# Designing a minibinder for a Vibrionaceae peptidase M15

The site on this Vibrionaceae peptidase M15 poses a problem of mixed chemistry. A strand with exposed backbone groups lies near a helix, and oily and aromatic side chains sit among charged ones. A binder has to cover the nonpolar surface while giving partners to the polar groups it takes away from water.

Target sequence: MPIEGKYFKAHELACKCCGKHGVTQDLVNRLDLLRELWGKPIVLSSAYRCRNHPEERHKDTVGRHVQGIAVDIKYTGGELIELIALAKSLGFKGFGIAKTFLHIDLRKQDRYSVWFYN

Starting binder, 70 residues: EEKKEEKFKFTFTEEQLDIILFLEREENFEEIVEVFKEEFEENPDNPERVQVYLAYLEFRDEFRKIFKDD

Folding the sequences together gives this model.
């Protein structure tokens, strides 16, 4: 059975290029908590990515989406800072900021990585 | 995603990130500058809070670029 959550079903978490499943249960559990704290729908633009995904297949290292510990969340301008604060409280340590989505991931480190997409 | 990730990467402690999110959420820039000025005047050999403030300015510049076209 594919891993899914109360608010995030297996098809939402699957690789968009091939349909394979690969998210960790820990990720999904924290996403459900994030959704409950957020109080309104959270829409993912990406979750698990297989090694052949167009954004992953040329990389020398295994990305956090391939590891099953990352999602990209769609947001509008006023939502970003609160989403980061809530995800931080839930143990997310990686935060990639784009105009239309926020990448969060559960990388294991003591510090918080924050970056901007161009 | 990795191509874009490497443009401007910051690594923060939890306290540093909390300060940055507070500054950006509340737009309390002038109040925070006053706090850093007072801290520096009392402890002129403690550069850590100055370093956090300078990192915040770099973060804010990149953050504002994301939303200026909106």
């Amino acid at each position: 059975m594919p891993i899914e959550g109360k608010y995030f079903k297996a098809h939402e978490l699957a690789c968009k290029c091939c349909g394979k499943h690969g998210v960790t249960q820990d990720l999904v559990n924290r996403l459900d908590l994030l959704r409950e704290l957020w109080g309104k729908p959270i829409v993912l633009s990406s979750a698990y990515r297989c090694r052949n995904h167009p954004e992953e297949r040329h990389k020398d290292t295994v990305g956090r989406h391939v590891q099953g510990i990352a999602v990209d969340i769609k947001y509008t301008g006023g939502e970003l800072i609160e989403l980061i604060a809530l995800a931080k409280s839930l143990g997310f340590k990686g935060f990639g900021i784009a105009k239309t989505f926020l990448h969060i991931d559960l990388r294991k480190q003591d510090r918080y990585s924050v970056w901007f997409y161009n | 995603e990795e191509k874009k990730e490497e443009k401007f990467k910051f690594t923060f402690t939890e306290e540093q990130l909390d300060i940055i999110l507070f500054l950006e959420r509340e737009e309390n820039f002038e109040e925070i500058v006053e706090v850093f000025k007072e801290e520096f005047e009392e402890n002129p050999d403690n550069p850590e809070r100055v370093q956090v403030y300078l990192a915040y300015l770099e973060f804010r510049d990149e953050f504002r670029k994301i939303f200026k076209d909106d």

All structures and binding changes here are computed, and none is confirmed by measurement. Each round applies a set of swaps to the parent, the best design so far.

## Round 1: K4H+R25K+I66M

Scoring K4H+R25K+I66M suggests better predicted binding to the target. In the binder's third helix, Met66 keeps isoleucine's contacts with target Lys99 and Phe116 and adds Ile97 and Ala98, plausibly because its longer, flexible chain reaches further. Binder His4 adds target Phe101 to an existing contact with Tyr117, and Lys25 settles against target Ile81. Although binder Asp69 loses its salt bridge to target Lys99, the variant becomes the parent.

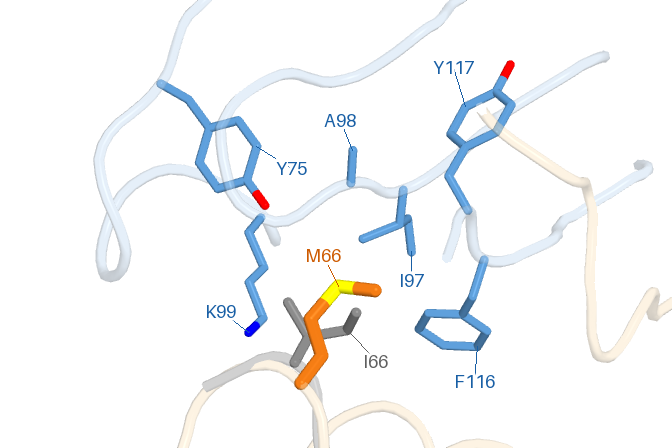
I66M near target Ile97, Ala98, Lys99 and Phe116, with the old side chain gray, the new one orange and target residues blue. Dashes in these pictures mark polar contacts in a single prediction; some don't hold up in repeat predictions, and the text doesn't count them.

## Round 2: E24L+R49F+Y53V

With E24L+R49F+Y53V, binding is expected to stay about level with the parent. Leu24, in the first helix, rests on target Ile81 just as glutamate does, so the oilier side chain finds no new partner. Binder positions 49 and 53 have no stable contact with the target in either form. The parent stays.

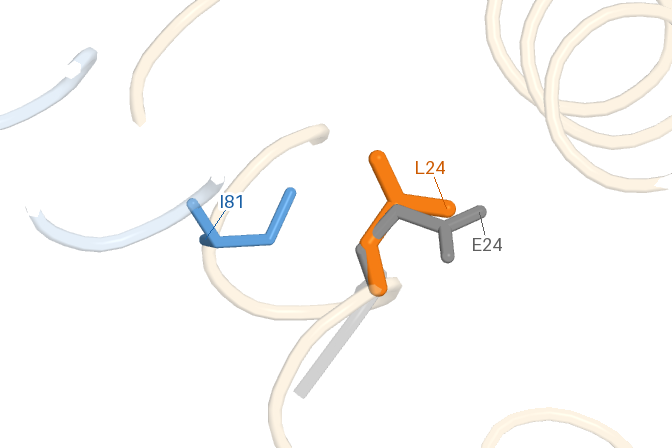
E24L beside target Ile81.

## Round 3: E14D+R49F+Y56V

Relative to the parent, E14D+R49F+Y56V is predicted to bind better. Asp14 keeps the salt bridge to target Lys88 and adds a hydrogen bond to target Tyr112; the shorter acid may be better placed to serve both. Binder positions 49 and 56 remain off the interface. Elsewhere, binder Glu48 gains a salt bridge to target Arg111, while binder Phe59 leaves target Ile97. All three swaps carry forward.

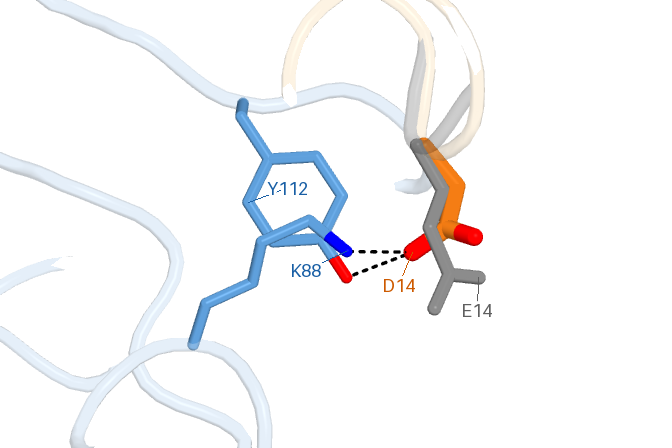
E14D with target Lys88 and Tyr112.

## Round 4: E5W+F63Y+F67L

Scoring E5W+F63Y+F67L suggests poorer predicted binding. Binder Phe67 lies against target Tyr75, Leu80 and Ile97, a patch that the smaller leucine apparently cannot reach. Binder Tyr63 keeps target Leu80 and Ile81 but loses Phe116, and Trp5 retains only the backbone pairing with target Asn118. Any of these losses could matter, and the variant is dropped.

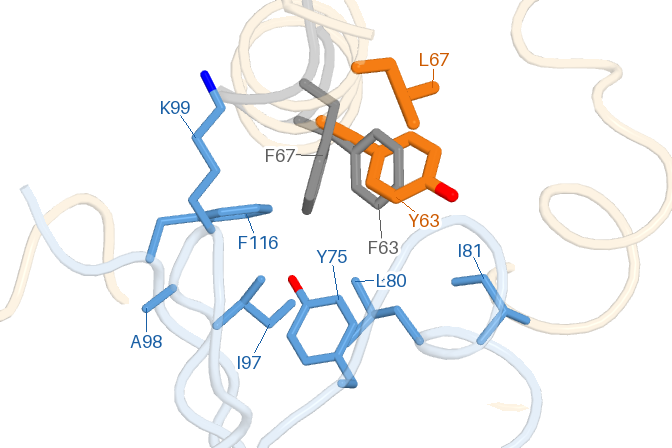
F63Y and F67L near target Tyr75, Leu80, Ile81, Ile97 and Phe116.

## Round 5: K7E+F8Y+E48Q

Once K7E+F8Y+E48Q is considered, binding is expected to decrease. Neutral Gln48 gives up the salt bridge to target Arg111. In the N-terminal loop, Glu7 loses the backbone hydrogen bond to target Phe116, while position 8 still only grazes the target. Binder Glu5 also loses its backbone bond to target Asn118, suggesting that the loop loosens. The parent stays.

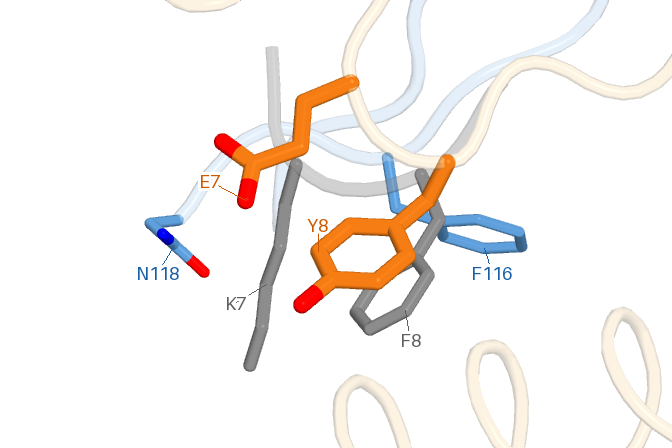
F8Y and K7E near target Phe116 and Asn118.

## Round 6: E2W+M66Q+D70E

Relative to the parent, E2W+M66Q+D70E is predicted to bind far worse. Gln66 keeps target Phe116 and hydrogen-bonds to the backbone of Tyr117, but leaves Ile97, Ala98 and Lys99. A polar amide seems a poor substitute for methionine on this largely nonpolar surface. At the binder's ends, Trp2 gains packing on target Pro54 and Glu55, and Glu70 loses a faint contact with target Lys99. Nothing carries forward.

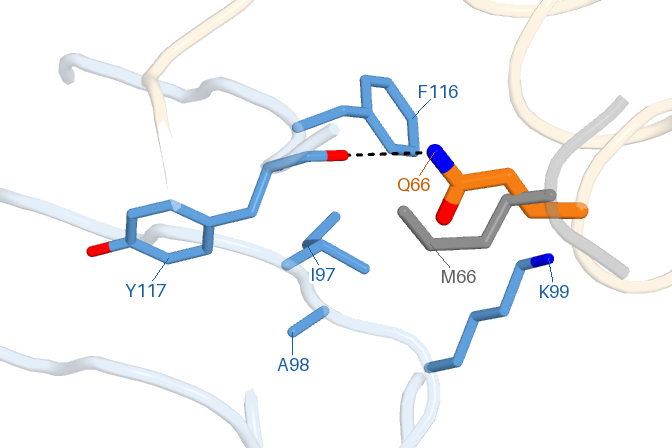
M66Q among target Ile97, Ala98, Lys99, Phe116 and Tyr117.

## Round 7: K9V+F10V+F59M

Scoring K9V+F10V+F59M suggests weaker modelled binding. Val10, on the binder's strand, keeps the backbone bond to target Val114 but loses the ring's packing on target Phe116, a likely cost. Met59 still meets target Phe116. Val9 stays on target Trp115 and removes a positive charge near target Arg107, but the set as a whole is dropped.

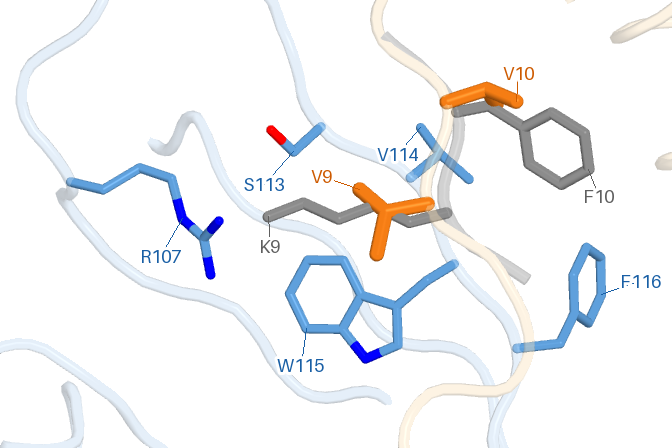
K9V and F10V near target Arg107, Val114, Trp115 and Phe116.

## Round 8: K3N+T11M+L17Q

With K3N+T11M+L17Q, binding is expected to fall sharply. No reliable bound arrangement emerges, so only the old contacts offer clues. Binder Leu17 lies against target Lys88 and Tyr112, Thr11 rests on target Arg111, and Lys3 is peripheral. Putting a polar amide in leucine's place is a plausible cause, though it is not isolated. The parent stays.

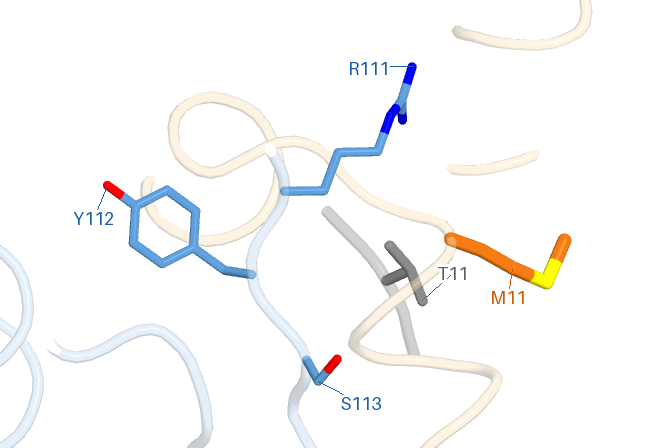
T11M near target Arg111, Tyr112 and Ser113, with the variant laid onto the parent's pose.

## Round 9: E6K+F8K+F67L

Relative to the parent, E6K+F8K+F67L is predicted to bind worse. Leu67 again leaves target Tyr75, Leu80 and Ile97, strengthening the case for phenylalanine. Lys6 lies against target Trp115 and Tyr117 but brings positive charge close to Arg107, and Lys8 only brushes the target strand. The variant is dropped.

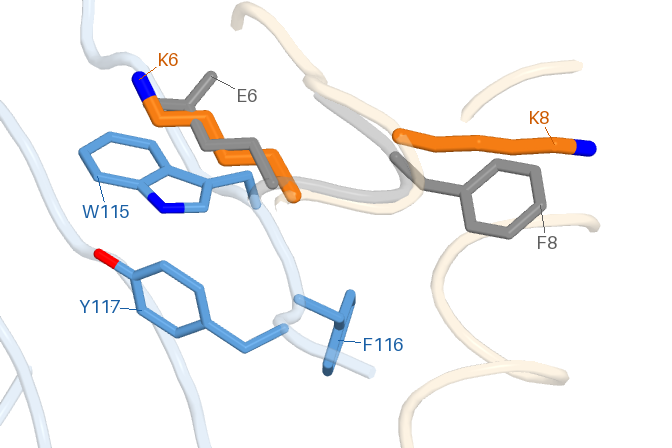
E6K and F8K near target Trp115, Phe116 and Tyr117.

## Round 10: K7F+D14W+M66Y

Scoring K7F+D14W+M66Y suggests much poorer predicted binding. Trp14 lies on target Lys88, Ser89 and Tyr112, but gives up aspartate's salt bridge and hydrogen bond. Tyr66 meets the same target residues as methionine, although binder Phe67 loses target Tyr75. Phe7 adds packing along the target's C-terminus. The added aromatic surface seems not to repay the lost polar bonds, and the parent stays.

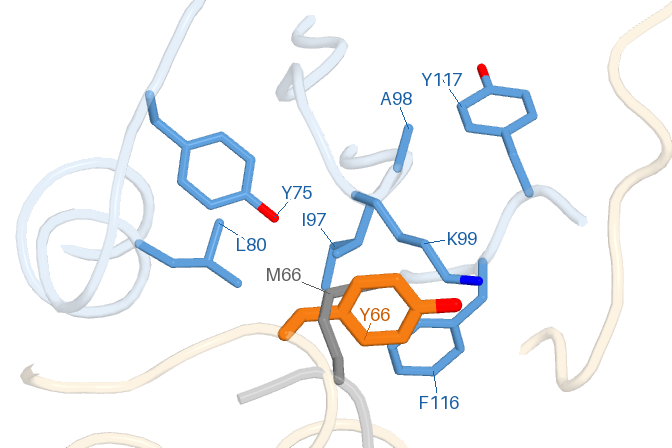
M66Y near target Tyr75, Ile97, Lys99 and Phe116, with the old binder laid onto the new pose.

## Round 11: E5K+K9E+E48P

Once E5K+K9E+E48P is considered, binding is expected to weaken. Lys5 loses glutamate's hydrogen bonds to target Asn118, and neighboring loop residues lose contacts too. Pro48 removes the salt bridge to target Arg111 and may disturb the third helix. Glu9 stays on target Trp115 and ends the like-charge pairing with Arg107, but any benefit appears outweighed. Nothing carries forward.

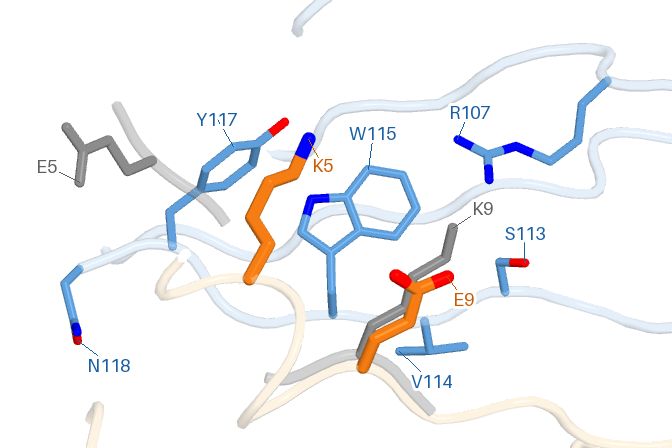
K9E and E5K near target Arg107, Trp115, Tyr117 and Asn118.

## Round 12: E2Q+L17E+E62Q

Relative to the parent, E2Q+L17E+E62Q is predicted to bind far worse. The complex cannot be modelled with confidence. In the parent, binder Glu2 is marginal, Glu62 rests on target Phe116, and Leu17 meets target Lys88 and Tyr112. An acid at 17 might seem to suit the lysine, but this second polar replacement hints that the position needs nonpolar packing. The parent stays.

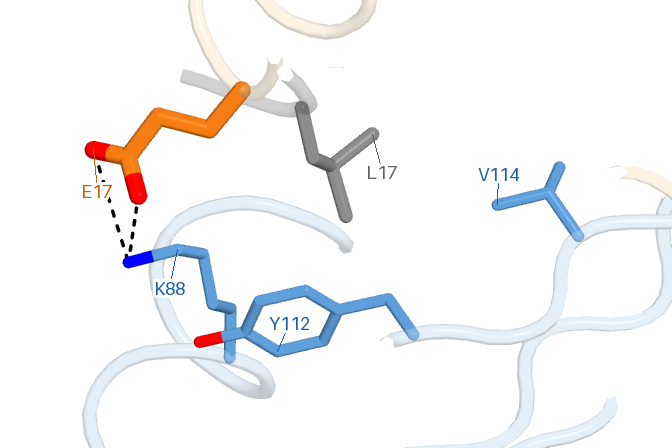
L17E beside target Lys88, Tyr112 and Val114.

## Round 13: E5Y+K7F+D14F

Scoring E5Y+K7F+D14F suggests a large loss of computed binding. No dependable pose is found. The swaps fall on binder residues that hydrogen-bond to target Asn118, Phe116 and Tyr112, and Phe14 cannot form a salt bridge with target Lys88. As in round 10, rings at 7 and 14 arrive together, so their effects cannot be separated. The variant is dropped.

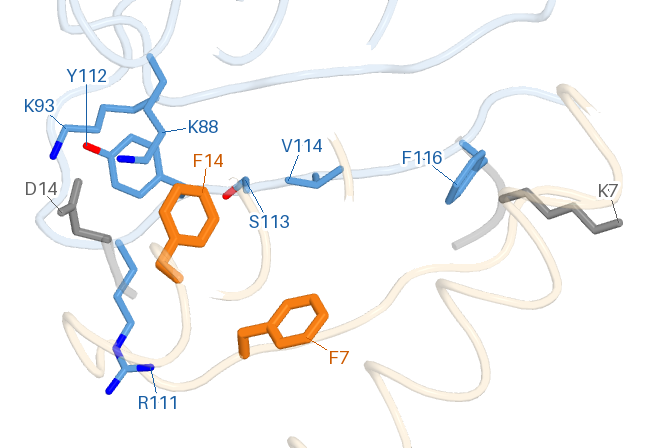
D14F and K7F near target Lys88, Tyr112 and Phe116, with the variant laid onto the parent's pose.

## Round 14: K3R+L17Y+L21M

With K3R+L17Y+L21M, binding is expected to drop steeply. Again the binder has no trustworthy placement. Lys3 hardly meets the target in the parent, whereas Leu21 sits on target Ile81, Ile84 and Ala85, a helical turn from Leu17. Tyrosine now joins glutamine and glutamate at 17, suggesting that leucine's compact shape matters along with its oiliness. The parent stays.

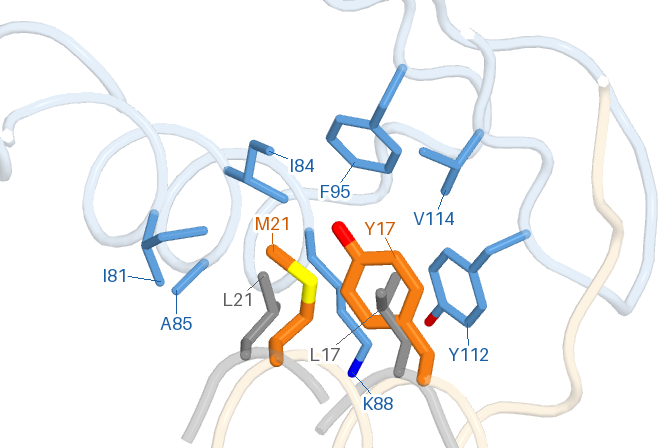
L17Y and L21M near target Ile81, Ile84, Ala85, Lys88 and Tyr112.

## Round 15: K9H+E24L+E31K

Relative to the parent, K9H+E24L+E31K is predicted to bind better. His9 keeps the contact with target Trp115 and, being mostly neutral, may relieve repulsion from target Arg107. Valine and glutamate remove that repulsion too, but come with other swaps that cost contacts. Leu24 stays on target Ile81, Lys31 is off the interface, and binder Thr13 gains target Arg111. This variant becomes the parent.

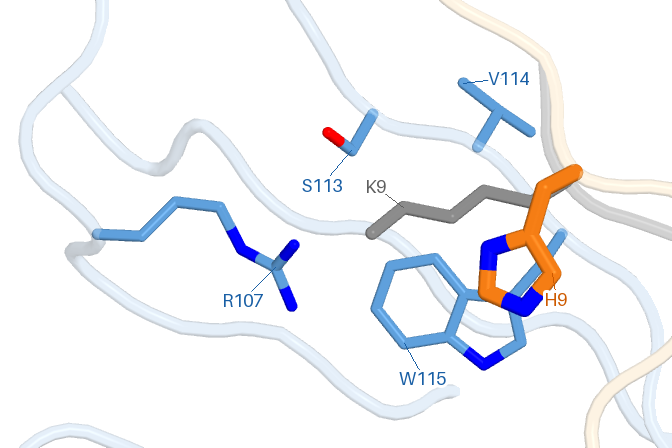
K9H near target Arg107 and Trp115.

## Round 16: T13S+V52G+F59Y

Scoring T13S+V52G+F59Y suggests far poorer predicted binding. Tyr59 loses target Phe116, as does binder Glu62. Ser13 only skims target Arg111, which also loses binder Thr11 and Glu48 while gaining a hydrogen bond from binder Gln16. Position 52 is off the interface, but glycine could destabilize the third helix. The parent stays.

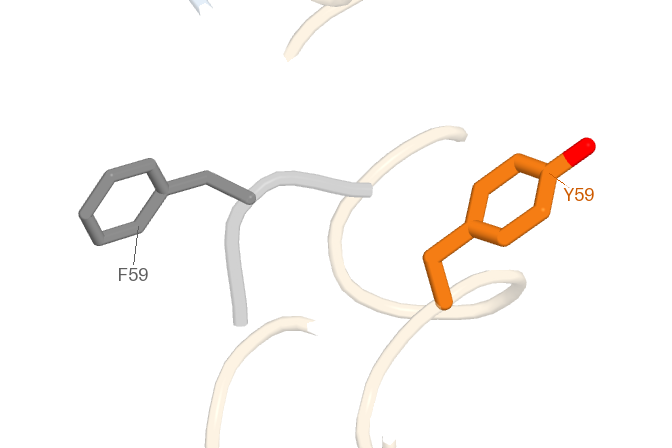
F59Y, with the old binder laid onto the new pose and no target residue close enough to draw.

## Round 17: F8S+V50I+Y53V

Once F8S+V50I+Y53V is considered, binding is expected to decrease. Position 8 only grazes the target strand before and after, and 50 and 53 stay off the interface, so their own contacts do not explain the result. An indirect shift is possible, since binder Thr13 and Glu48 lose target Arg111 and binder Phe63 loses target Leu80. The variant is dropped.

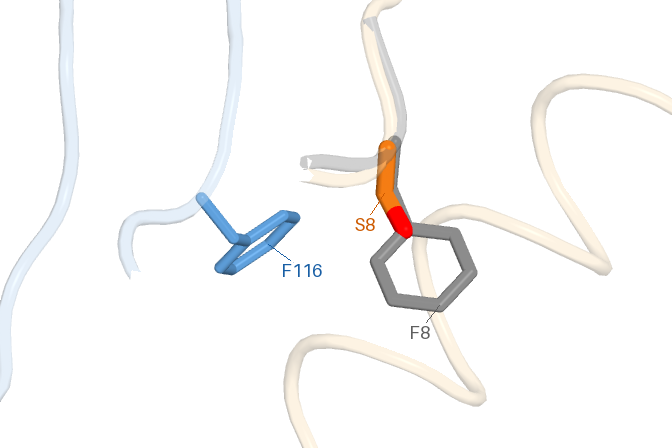
F8S beside target Phe116.

## Round 18: T13S+V52G+Y53V

Relative to the parent, T13S+V52G+Y53V is predicted to bind far worse. Ser13 again slackens against target Arg111, binder Gln16 again bonds to it, and binder Phe67 loses target Tyr75. Positions 52 and 53 make no lasting target contact. The large drop recurs without F59Y, and Y53V is part of the level result in round 2, so suspicion falls on T13S, V52G or both. The parent stays.

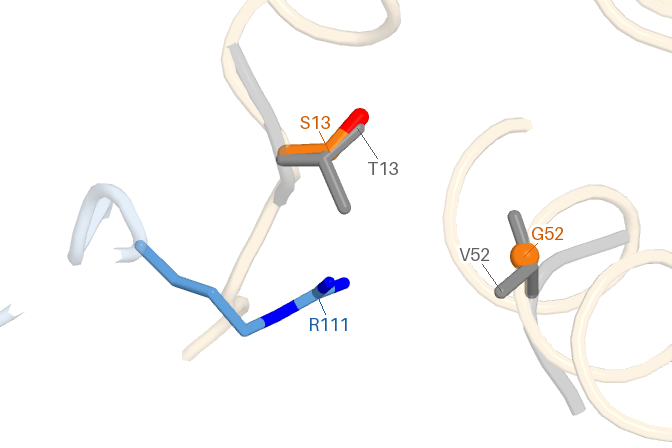
T13S and V52G with target Arg111.

## Round 19: E6D+F10W+L24E

Scoring E6D+F10W+L24E suggests much weaker modelled binding. The shorter Asp6 loses target Trp115 and Tyr117, while Glu24 still meets target Ile81. Trp10 keeps its backbone bond and spreads over target Val114, Trp115 and Phe116, but its bulk may displace other residues: binder Thr13 loses target Arg111 and binder Phe67 loses target Ile97. The parent stays.

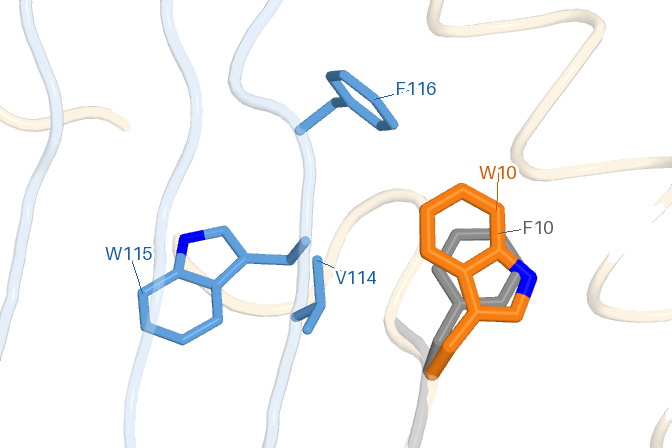
F10W against target Val114, Trp115 and Phe116.

## The resulting design

The best design comes from round 15 and carries K4H+K9H+E14D+E24L+R25K+E31K+R49F+Y56V+I66M. It is predicted to bind far better than the start, with a confidently modelled interface.

Final sequence: EEKHEEKFHFTFTDEQLDIILFLLKEENFEKIVEVFKEEFEENPDNPEFVQVYLAVLEFRDEFRKMFKDD

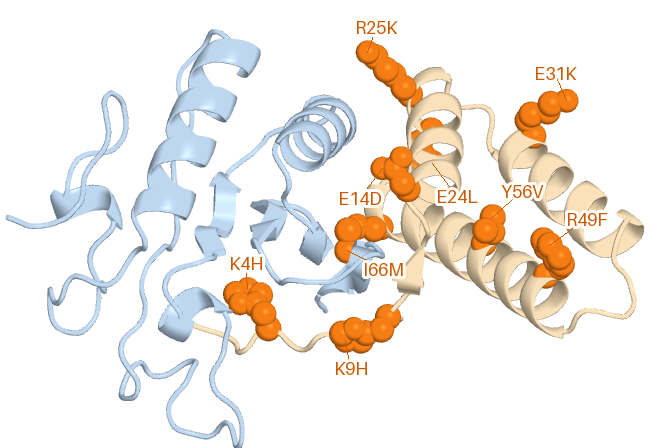
The final complex, with the target pale blue, the binder pale orange and side chains that differ from the start as orange spheres.

## What this target wants

The predictions favor a binder whose backbone pairs with the target's C-terminal strand and tail, through binder Phe12, Phe10, Lys7 and Glu5. Alongside these, they favor a medium-sized ring at 10 on target Phe116 and a mostly neutral histidine at 9 on target Trp115, near Arg107.

On the first helix, they favor a short acid at 14 for target Lys88 and Tyr112, with Asp18 also pairing with Lys88. Leucine suits 17, against the same target pair, and 21, against target Ile81, Ile84 and Ala85. On the third helix, phenylalanines at 59, 63 and 67 and a flexible methionine at 66 cover target Leu80, Ile97 and Phe116, while Glu48 pairs with target Arg111.

Since swaps come in sets, individual preferences are inferences. The predictions discourage polar or bulky residues at 17, rings at 14, glutamine or tyrosine at 66, leucine at 67 and loss of the acid at 48. They also argue for keeping binder Thr13 against target Arg111, and for keeping binder Phe8 and Val52, even though these two make little or no direct contact with the target.